Design review of a minibinder against a Jejuia pallidilutea aldolase

Target, 2,4-dihydroxyhept-2-ene-1,7-dioic acid aldolase (possibly one domain of it): MSIGSWLTIPHQAVIEILSTAGFEWLTIDMEHSPISIETIMNLIGHIQGNNMQALVRVSKNEEVPIKRVLDAGADGVIVPMIRNKEEAIQAVNYVKYPPKGKRGVGLNRAQKYGTAFNTYQKWLEHEVVVIAQIEHIDAVNNLEDIFSVEGIDGIIVGPYDLSASMGYPGEYDRDDVNAALKRFMRLPKN

Starting binder, 63 residues: GPPYYILPKKGKRFVNVDIDDDEPVLYSDDDDDDDDEEDEKLLKKAKKVAKKARKLIDKFFGR

Predicted starting complex, target first:
């Protein structure tokens, strides 16, 4: 799973068109879009039906937004505004079932309404994708700690929001903003 | 706008492709020359996918 994009026009026709281009994943944006959970579930199904993995950027690092998209069948989540290790651990806790997390168990599309719960449980333990979105200067200062969290599979940079958190929205030519962005080119070793 | 950079843990690769931008970027801390060749192949494939996607989308929307 390496080449993907954002599904900016959340429609079945676009998913089918993009599936022929060679994408391996598409991301549905729930954070900055008025898209309903019912529409997200349908789009997840269309992405997966076209042999791509479906990621969802959830609206917030909270139990309900995360578990609803996972129960709808998402292959992974992008969790916005992760600033430190504790928040990264919280995101993983909202994704995984006990004892590895704190997510409440539901039987919905992801679990094939109960007929595939044991399969889903094993998949969730090892295969779910959890991406921390880095968009605050505190997160840049805590990158190594955030990336060290078991269950975090990667990070994503929001360069505009990062620069805004530094007081310089969109000013990417500034030395201090540029230095913060360059920290991602030197991600911590395991 | 949407985030442009997904930086996986070492040994995994994610390339986010913006359909309106033909120049995808791979961000990794890469001091190994062998990884440079693999990254170039991935970026070349990502450019082909971006170009094809833009052409298909433009055709669909009549652009």
């Amino acid at each position: 799973m390496s080449i993907g994009s954002w599904l900016t026009i959340p429609h079945q026709a676009v998913i089918e068109i993009l599936s022929t281009a060679g994408f391996e994943w598409l991301t549905i944006d729930m954070e900055h879009s008025p898209i309903s959970i019912e529409t997200i579930m349908n789009l997840i199904g269309h992405i997966q039906g076209n042999n791509m993995q479906a990621l969802v950027r959830v609206s917030k690092n909270e139990e309900v937004p995360i578990k609803r998209v996972l129960d709808a069948g998402a292959d992974g989540v992008i969790v916005p505004m992760i600033r430190n290790k504790e928040e990264a651990i919280q995101a993983v806790n909202y994704v995984k079932y006990p004892p590895k997390g704190k997510r409440g168990v539901g039987l919905n599309r992801a679990q094939k309404y109960g007929t595939a719960f044991n399969t889903y449980q094993k998949w969730l333990e090892h295969e779910v994708v959890v991406i921390a979105q880095i968009e605050h200067i505190d997160a840049v200062n805590n990158l190594e700690d955030i990336f060290s969290v078991e269950g975090i599979d990667g990070i994503i940079v929001g360069p505009y929001d990062l620069s805004a958190s530094m007081g310089y929205p969109g000013e990417y030519d500034r030395d201090d903003v540029n230095a913060a962005l360059k920290r991602f080119m030197r991600l911590p070793k395991n | 706008g949407p985030p442009y950079y997904i930086l996986p843990k070492k040994g995994k690769r994610f390339v986010n492709v913006d359909i309106d931008d033909d120049e995808p970027v791979l961000y990794s801390d890469d001091d190994d020359d062998d990884d440079d060749e693999e990254d170039e192949k991935l970026l070349k494939k990502a450019k082909k996918v971006a170009k094809k996607a833009r052409k298909l989308i433009d055709k669909f929307f009549g652009r």

The site on the target combined strands bearing Ile3, Trp6, Trp25, Ile131 and Ile155 to Val157 with helices bearing Ile17, Phe147, Phe184 and Met185. Charged residues, including Asp153, Asp161 and Arg186, lay among these nonpolar ones. All structures and binding outcomes described here were computed rather than measured. The starting binder, which could not be placed reliably on the target, served as the first lead, and each variant was built on and compared with the current lead.

1. Introduced into the current lead, P2A/S28T/L42F produced no net change in predicted binding. The mutations altered two binder loop residues and put an aromatic ring on its helix. The binder still had no dependable placement, and the mutations were not kept.

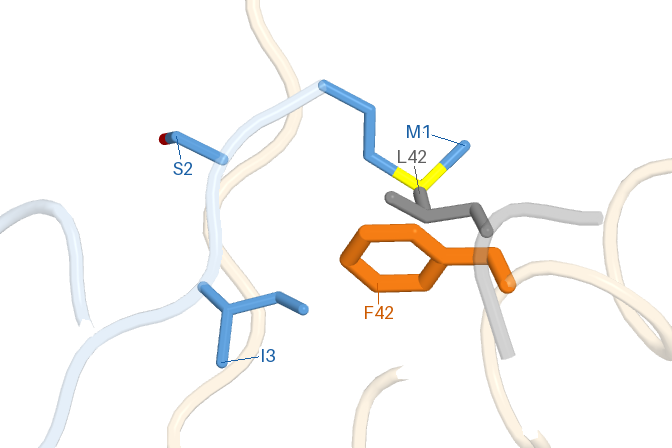
L42F near target Met1, Ser2 and Ile3, with the old side chain gray, the new one orange and target residues blue. In every panel, a dashed line is a polar contact in that particular model; a bond that most other predictions lack is treated as absent in the text.

2. Per the model, L7F/K12E/S28T probably did not alter affinity for the target. A larger hydrophobic residue on the binder's first strand, a charge reversal in one loop and an added methyl group in another left its position unresolved. The lead was unchanged.

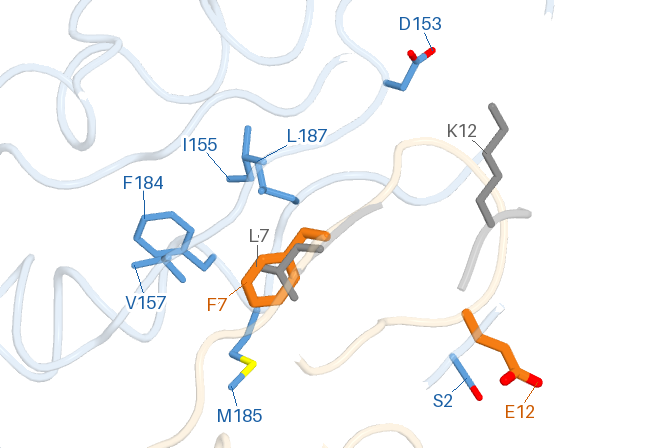
L7F and K12E with target Asp153, Ile155, Phe184 and Met185.

3. Carrying N16K/K52R, the binder was predicted to attach about as firmly as the current lead. Its second strand gained a positive charge and its helix exchanged one basic residue for another. No reliable interface emerged, and both mutations were dropped.

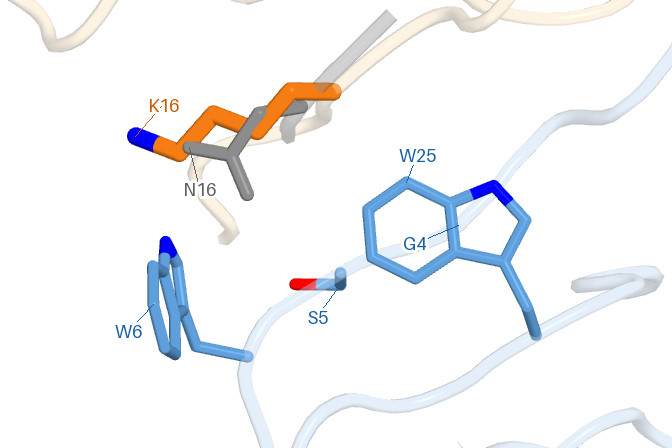
N16K beside target Gly4, Ser5, Trp6 and Trp25.

4. P3I/P8M probably made no difference to modelled binding. Replacing proline frees a backbone NH and generally suits a strand, such as the one holding binder position 8. Even so, the binder's placement remained uncertain, and the lead stood.

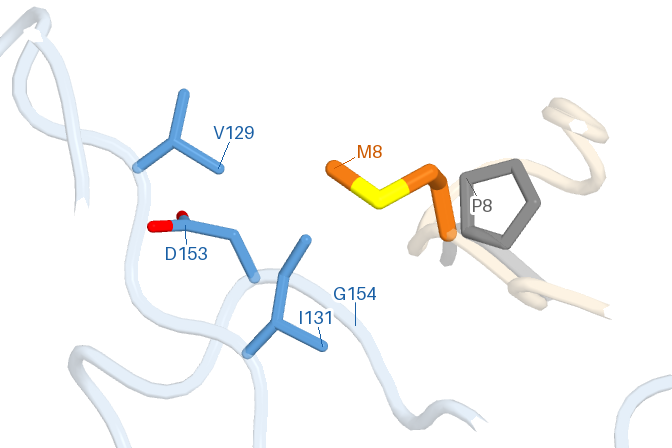
P8M with target Val129, Ile131, Asp153 and Gly154.

5. In the L7R/K52Q variant, predicted recognition of the target was about equal to that of the current lead. Contacts could now be assigned: binder Arg7 lay against target Phe147 and Ile155, paired backbones with Ile155 and hydrogen bonded to the Leu187 backbone, while binder Gln52 rested on target Ala21. These brought no clear advantage, and the variant was set aside.

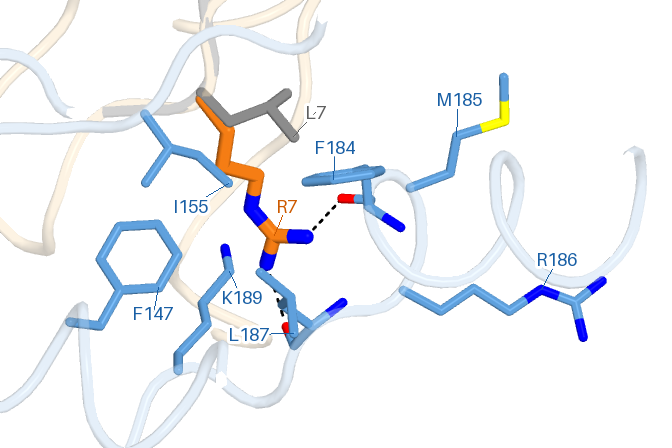
L7R among target Phe147, Ile155, Phe184 and Leu187.

6. Introduced into the current lead, L7M/N16G/F60L left predicted binding about the same. The binder lost its side chain at position 16 and swapped hydrophobic residues at the other two. There was no trustworthy pose to interpret, and nothing was carried forward.

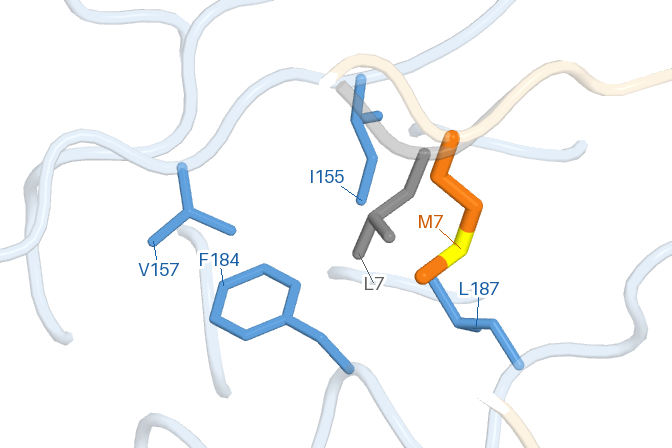
L7M near target Ile155, Val157, Phe184 and Leu187.

7. Per the model, P8L/I19V probably did not alter affinity. This second replacement of binder Pro8, paired with a smaller loop side chain, again left the binder without a settled position. The starting sequence remained the lead.

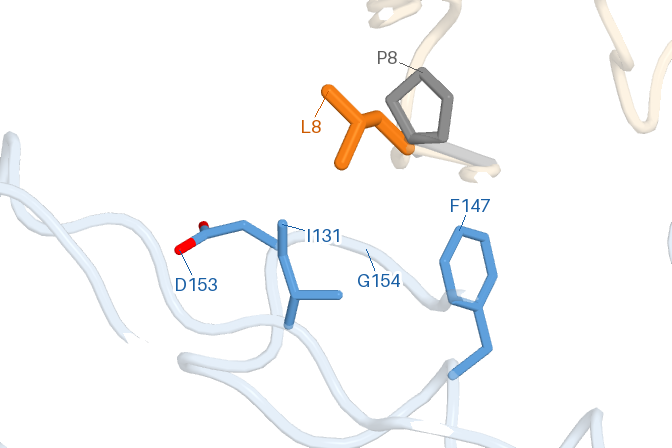
P8L with target Ile131, Phe147, Asp153 and Gly154.

8. Carrying P8M/R13L/N16L, the binder was predicted to attach far more firmly, and it became the current lead. It now had a defined pose, with binder Met8 against target Ile131 and Asp153, and binder Leu13 on target Met185. Binder Leu16 lay across target Gly4, Ser5, Trp6, Trp25 and Thr27. Exchanging charged and polar side chains for leucine plausibly suited the methionine and tryptophan surfaces. P8M had not sufficed in variant 4, nor had lysine or glycine at position 16 in variants 3 and 6, but no single mutation could be credited.

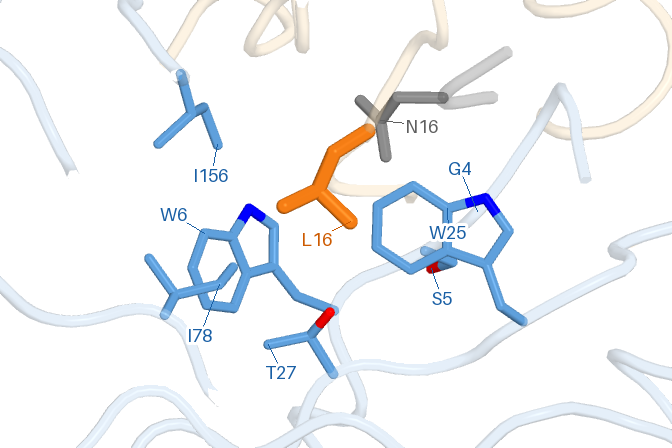
N16L with target Gly4, Ser5, Trp6, Trp25 and Thr27.

9. L7R/V17I/D35N probably improved modelled binding, and all three mutations entered the lead. Binder Arg7 kept leucine's backbone pairing with target Ile155 and its contacts with Phe147, Phe184 and Pro188, trading packing on Ile155 and Leu187 for a hydrogen bond to the Met185 backbone. Binder Ile17 stayed paired with target Gly4 and Trp6 and added a backbone hydrogen bond to Ser5. Binder Val15 gained contact with target Ile3, while D35N removed a salt bridge to target Lys189. The new contacts may have outweighed that loss, though L7R had brought no gain in variant 5.

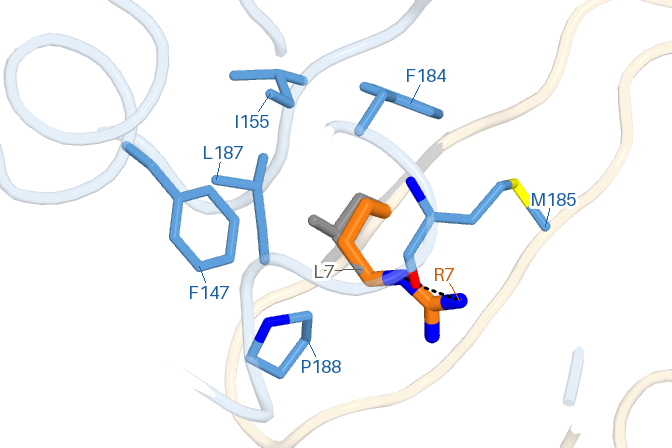
L7R with target Phe147, Ile155, Phe184, Met185 and Pro188.

10. In the I6Y/Y27N variant, predicted recognition was far poorer than in the current lead, which was retained. Binder Ile6 had fitted against target Trp25, Ile131 and Ile156, whereas tyrosine kept only Ile156. Binder Asn27 gave up tyrosine's contact with target Leu181 and merely grazed Met185, and binder Tyr4 lost its hydrogen bond to target Asp161. The ring may have been too bulky for position 6, although the two mutations were not separated.

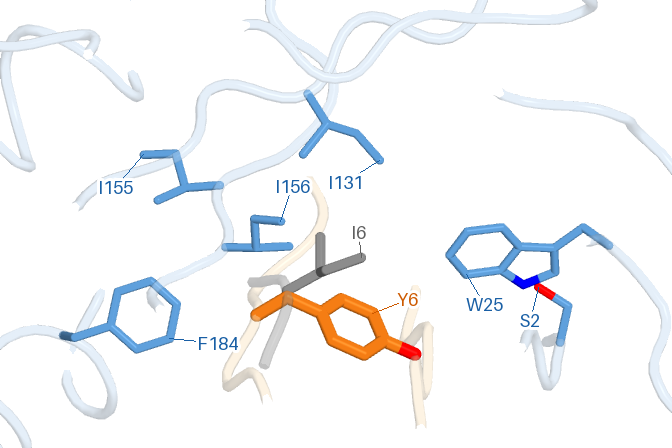
I6Y beside target Trp25, Ile131 and Ile156.

11. Introduced into the current lead, Y4M/R7D/L16I produced a large loss in predicted binding and was discarded. Binder Tyr4 had contacted target Trp6 and Ile156 to Gly158 and hydrogen bonded to Asp161; methionine retained only Ile156. Binder Asp7 still paired with target Ile155 but left Phe147, Phe184 and Pro188, perhaps because aspartate lacks the nonpolar stretch shared by leucine and arginine. Binder Ile16 lost target Thr27, and the backbone bond between binder Tyr5 and target Val157 also disappeared.

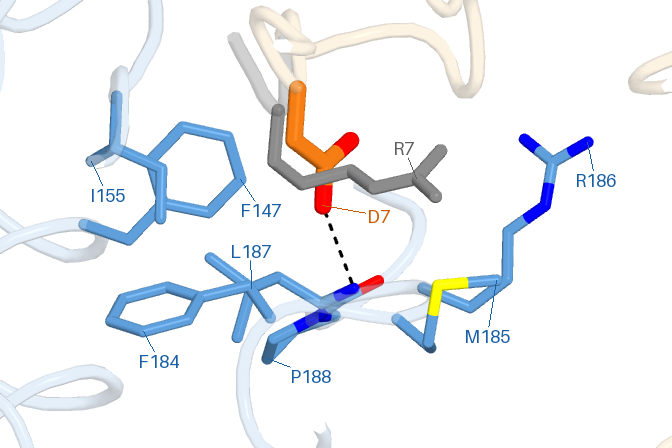
R7D with target Phe147, Ile155, Phe184 and Leu187.

12. Per the model, R7I/K9W probably lowered affinity sharply, so the lead stood. Binder Lys9 had hydrogen bonded to the backbones of target Phe147, Val149 and Ile152 and paired with Asp153. Tryptophan, which cannot donate several bonds as an ammonium group does, simply lay against target Val129 and Asp153. Binder Ile7 lost the pairing with target Ile155 and met Trp25, Ile131 and Ile156, previously the partners of binder Ile6. This suggested that the strand had slipped out of register.

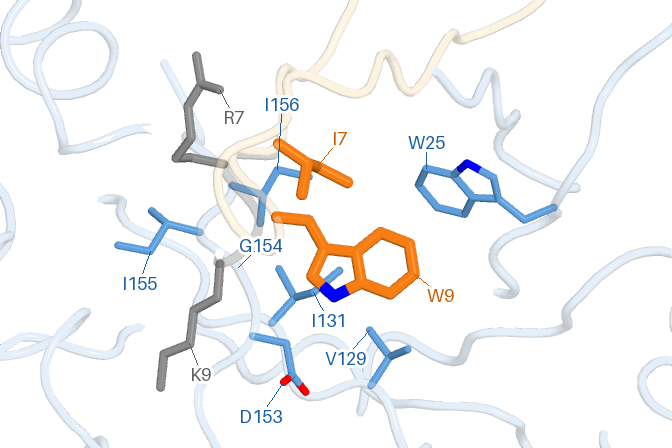
K9W and R7I, with the old binder laid onto the new pose, near target Trp25, Val129, Ile131, Asp153 and Ile156.

13. Carrying V15E/E38D/A50P, the binder was predicted to attach far less firmly, and it could no longer be placed reliably. Binder Val15 had paired backbones with target Ser2 and Gly4 and leaned on Ile3, a nonpolar neighbor ill suited to glutamate. Binder Glu38 and Ala50 had made little contact, but proline at position 50 could have disrupted the helix. Either effect might have explained the loss, and none of the mutations was kept.

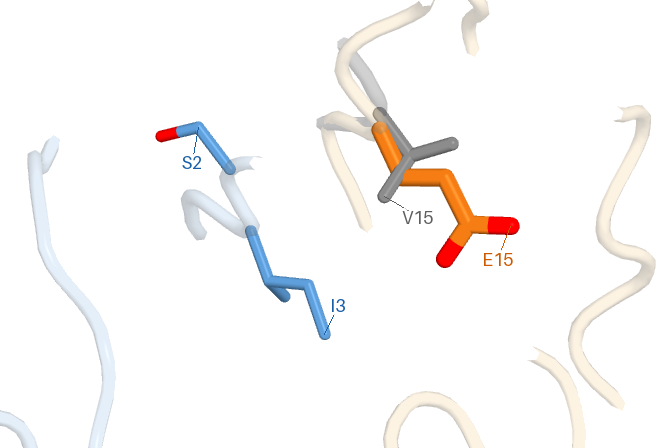
V15E beside target Ser2 and Ile3.

14. Y5L/F14G probably improved modelled binding, and the variant became the current lead. Binder Leu5 preserved the backbone bond to target Val157 and the contact with Met185, while exchanging Pro159 for Phe184. Binder Gly14 only brushed target Met1 and Ser2, where phenylalanine had packed. Elsewhere, binder Leu16, Ile19 and Leu26 gained target Ile156, Leu18 and Pro159, respectively, although binder Ile6 lost target Ile131 and binder Arg7 lost target Pro188. The two smaller residues may together have let the interface settle more favorably.

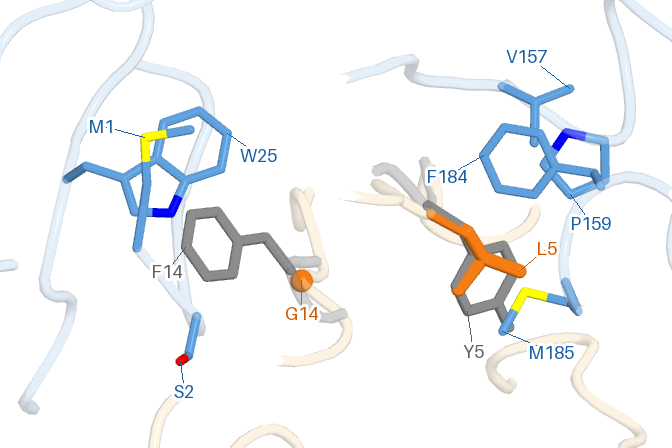
Y5L and F14G with target Met1, Ser2, Val157, Phe184 and Met185.

15. In the P3I/Y4N/I19V variant, predicted recognition was poorer than in the current lead. Binder Asn4 touched only target Ile156, losing tyrosine's other contacts, including Trp6 and the hydrogen bond to Asp161. Binder Val19 kept target Phe23 but no longer reached Leu18, and position 3 stayed marginal. New contacts elsewhere evidently did not compensate, and the variant was dropped.

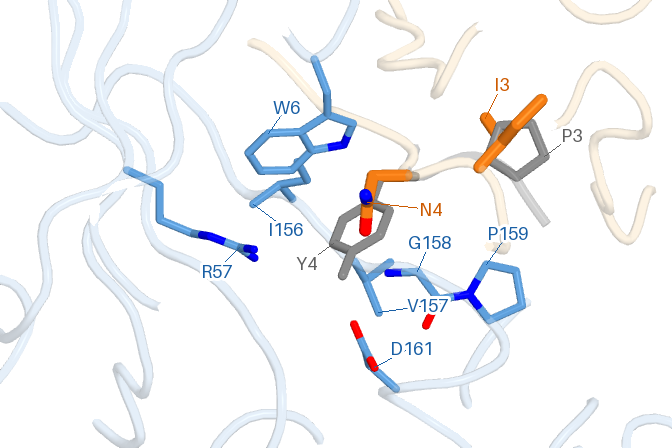
Y4N and P3I with target Trp6, Ile156, Pro159 and Asp161.

16. Introduced into the current lead, P3I/Y4N produced a loss in predicted binding and was not kept. Binder Ile19 was intact here, so a decline did not require I19V. Binder Ile3, like proline, scarcely met target Pro159, while binder Asn4 lay on target Ile156 and Gly158 but again missed Trp6 and Asp161.

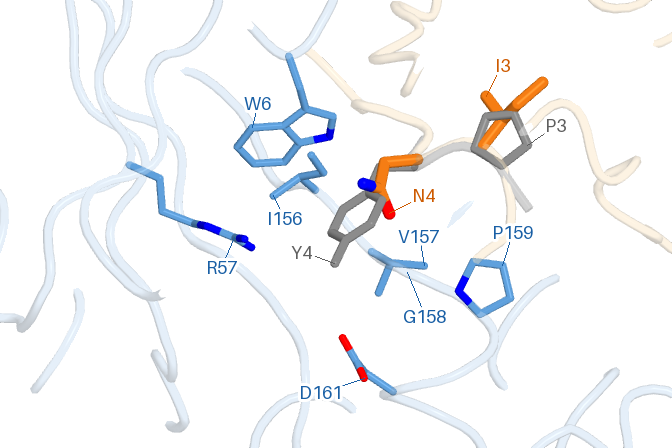
Y4N and P3I near target Trp6, Gly158, Pro159 and Asp161.

17. Per the model, Y4N/I19V/Y27F probably lowered affinity, leaving the lead in place. Binder Phe27 held target Met185 and added Leu181, but binder Val19 lost target Leu18, and the salt bridge from binder Asp31 to target Arg186 vanished. Binder Asn4 contacted only target Ile156 and Val157, consistent with its being too short to stand in for tyrosine.

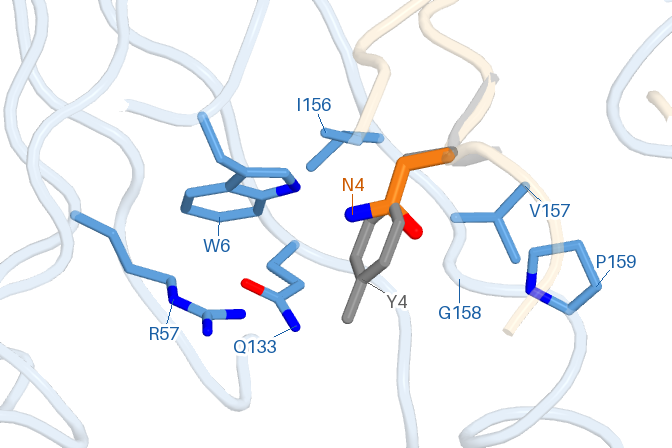
Y4N with target Trp6, Ile156 and Val157.

18. Carrying Y4N/D20L, the binder was predicted to attach less firmly, and the lead was retained. Binder Leu20 found a nonpolar partner in target Ile9, whereas aspartate had only skimmed Thr8, but binder Asn4 again kept just target Ile156. Although never tested alone, Y4N was common to variants 15 to 18 and was the likeliest cause of their losses.

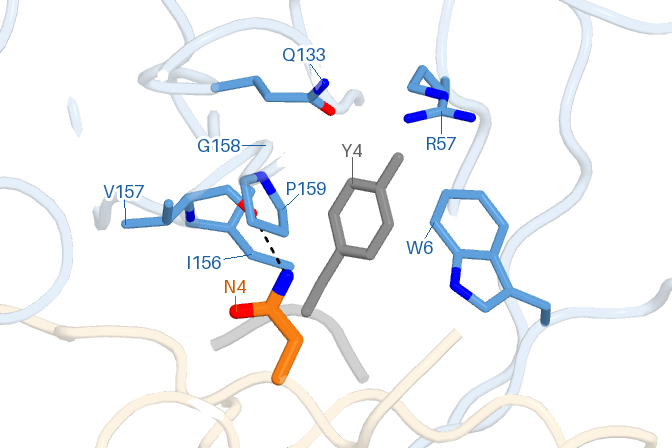
Y4N near target Trp6, Arg57, Gln133 and Ile156.

The best design overall was variant 14, which carried Y5L/L7R/P8M/R13L/F14G/N16L/V17I/D35N relative to the start. It was predicted to bind far better than the starting binder, with a confidently modelled interface.

Final binder: GPPYLIRMKKGKLGVLIDIDDDEPVLYSDDDDDDNDEEDEKLLKKAKKVAKKARKLIDKFFGR

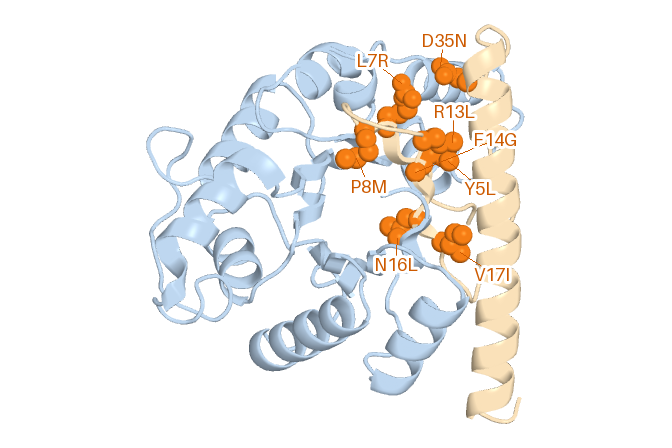
The final complex, with the target pale blue, the binder pale orange and the side chains that differ from the start as orange spheres.

The predictions favored a binder that paired two strands with the target's backbone. Binder positions 5 and 7, with loop position 9, bonded to target Val157, Ile155 and Asp153, while binder positions 15 and 17 bonded to target Ser2, Gly4 and Trp6. Around these bonds, the preferred side chains were medium sized and nonpolar: binder Leu5 and Leu13 on target Met185, binder Ile6 and Leu16 on target Trp25 and Ile156, binder Met8 on target Ile131, and binder Val15 on target Ile3. The binder's helix added nonpolar contacts around target Ile3 and Ile17, though their contribution was little tested.

Three binder positions appeared to suit side chains combining reach with a polar tip. Tyrosine at 4 met both target Trp6 and Asp161, and lysine at 9 bonded to the target backbone at Phe147, Val149 and Ile152. Arginine at 7 lay on target Phe184, but leucine had also fitted there, so its nonpolar stem may have mattered most. Although every variant combined mutations, the predictions argued against losing the ring at binder position 4, bulky aromatics at 6 or 9, acidic residues at 7 or 15, and proline within the helix.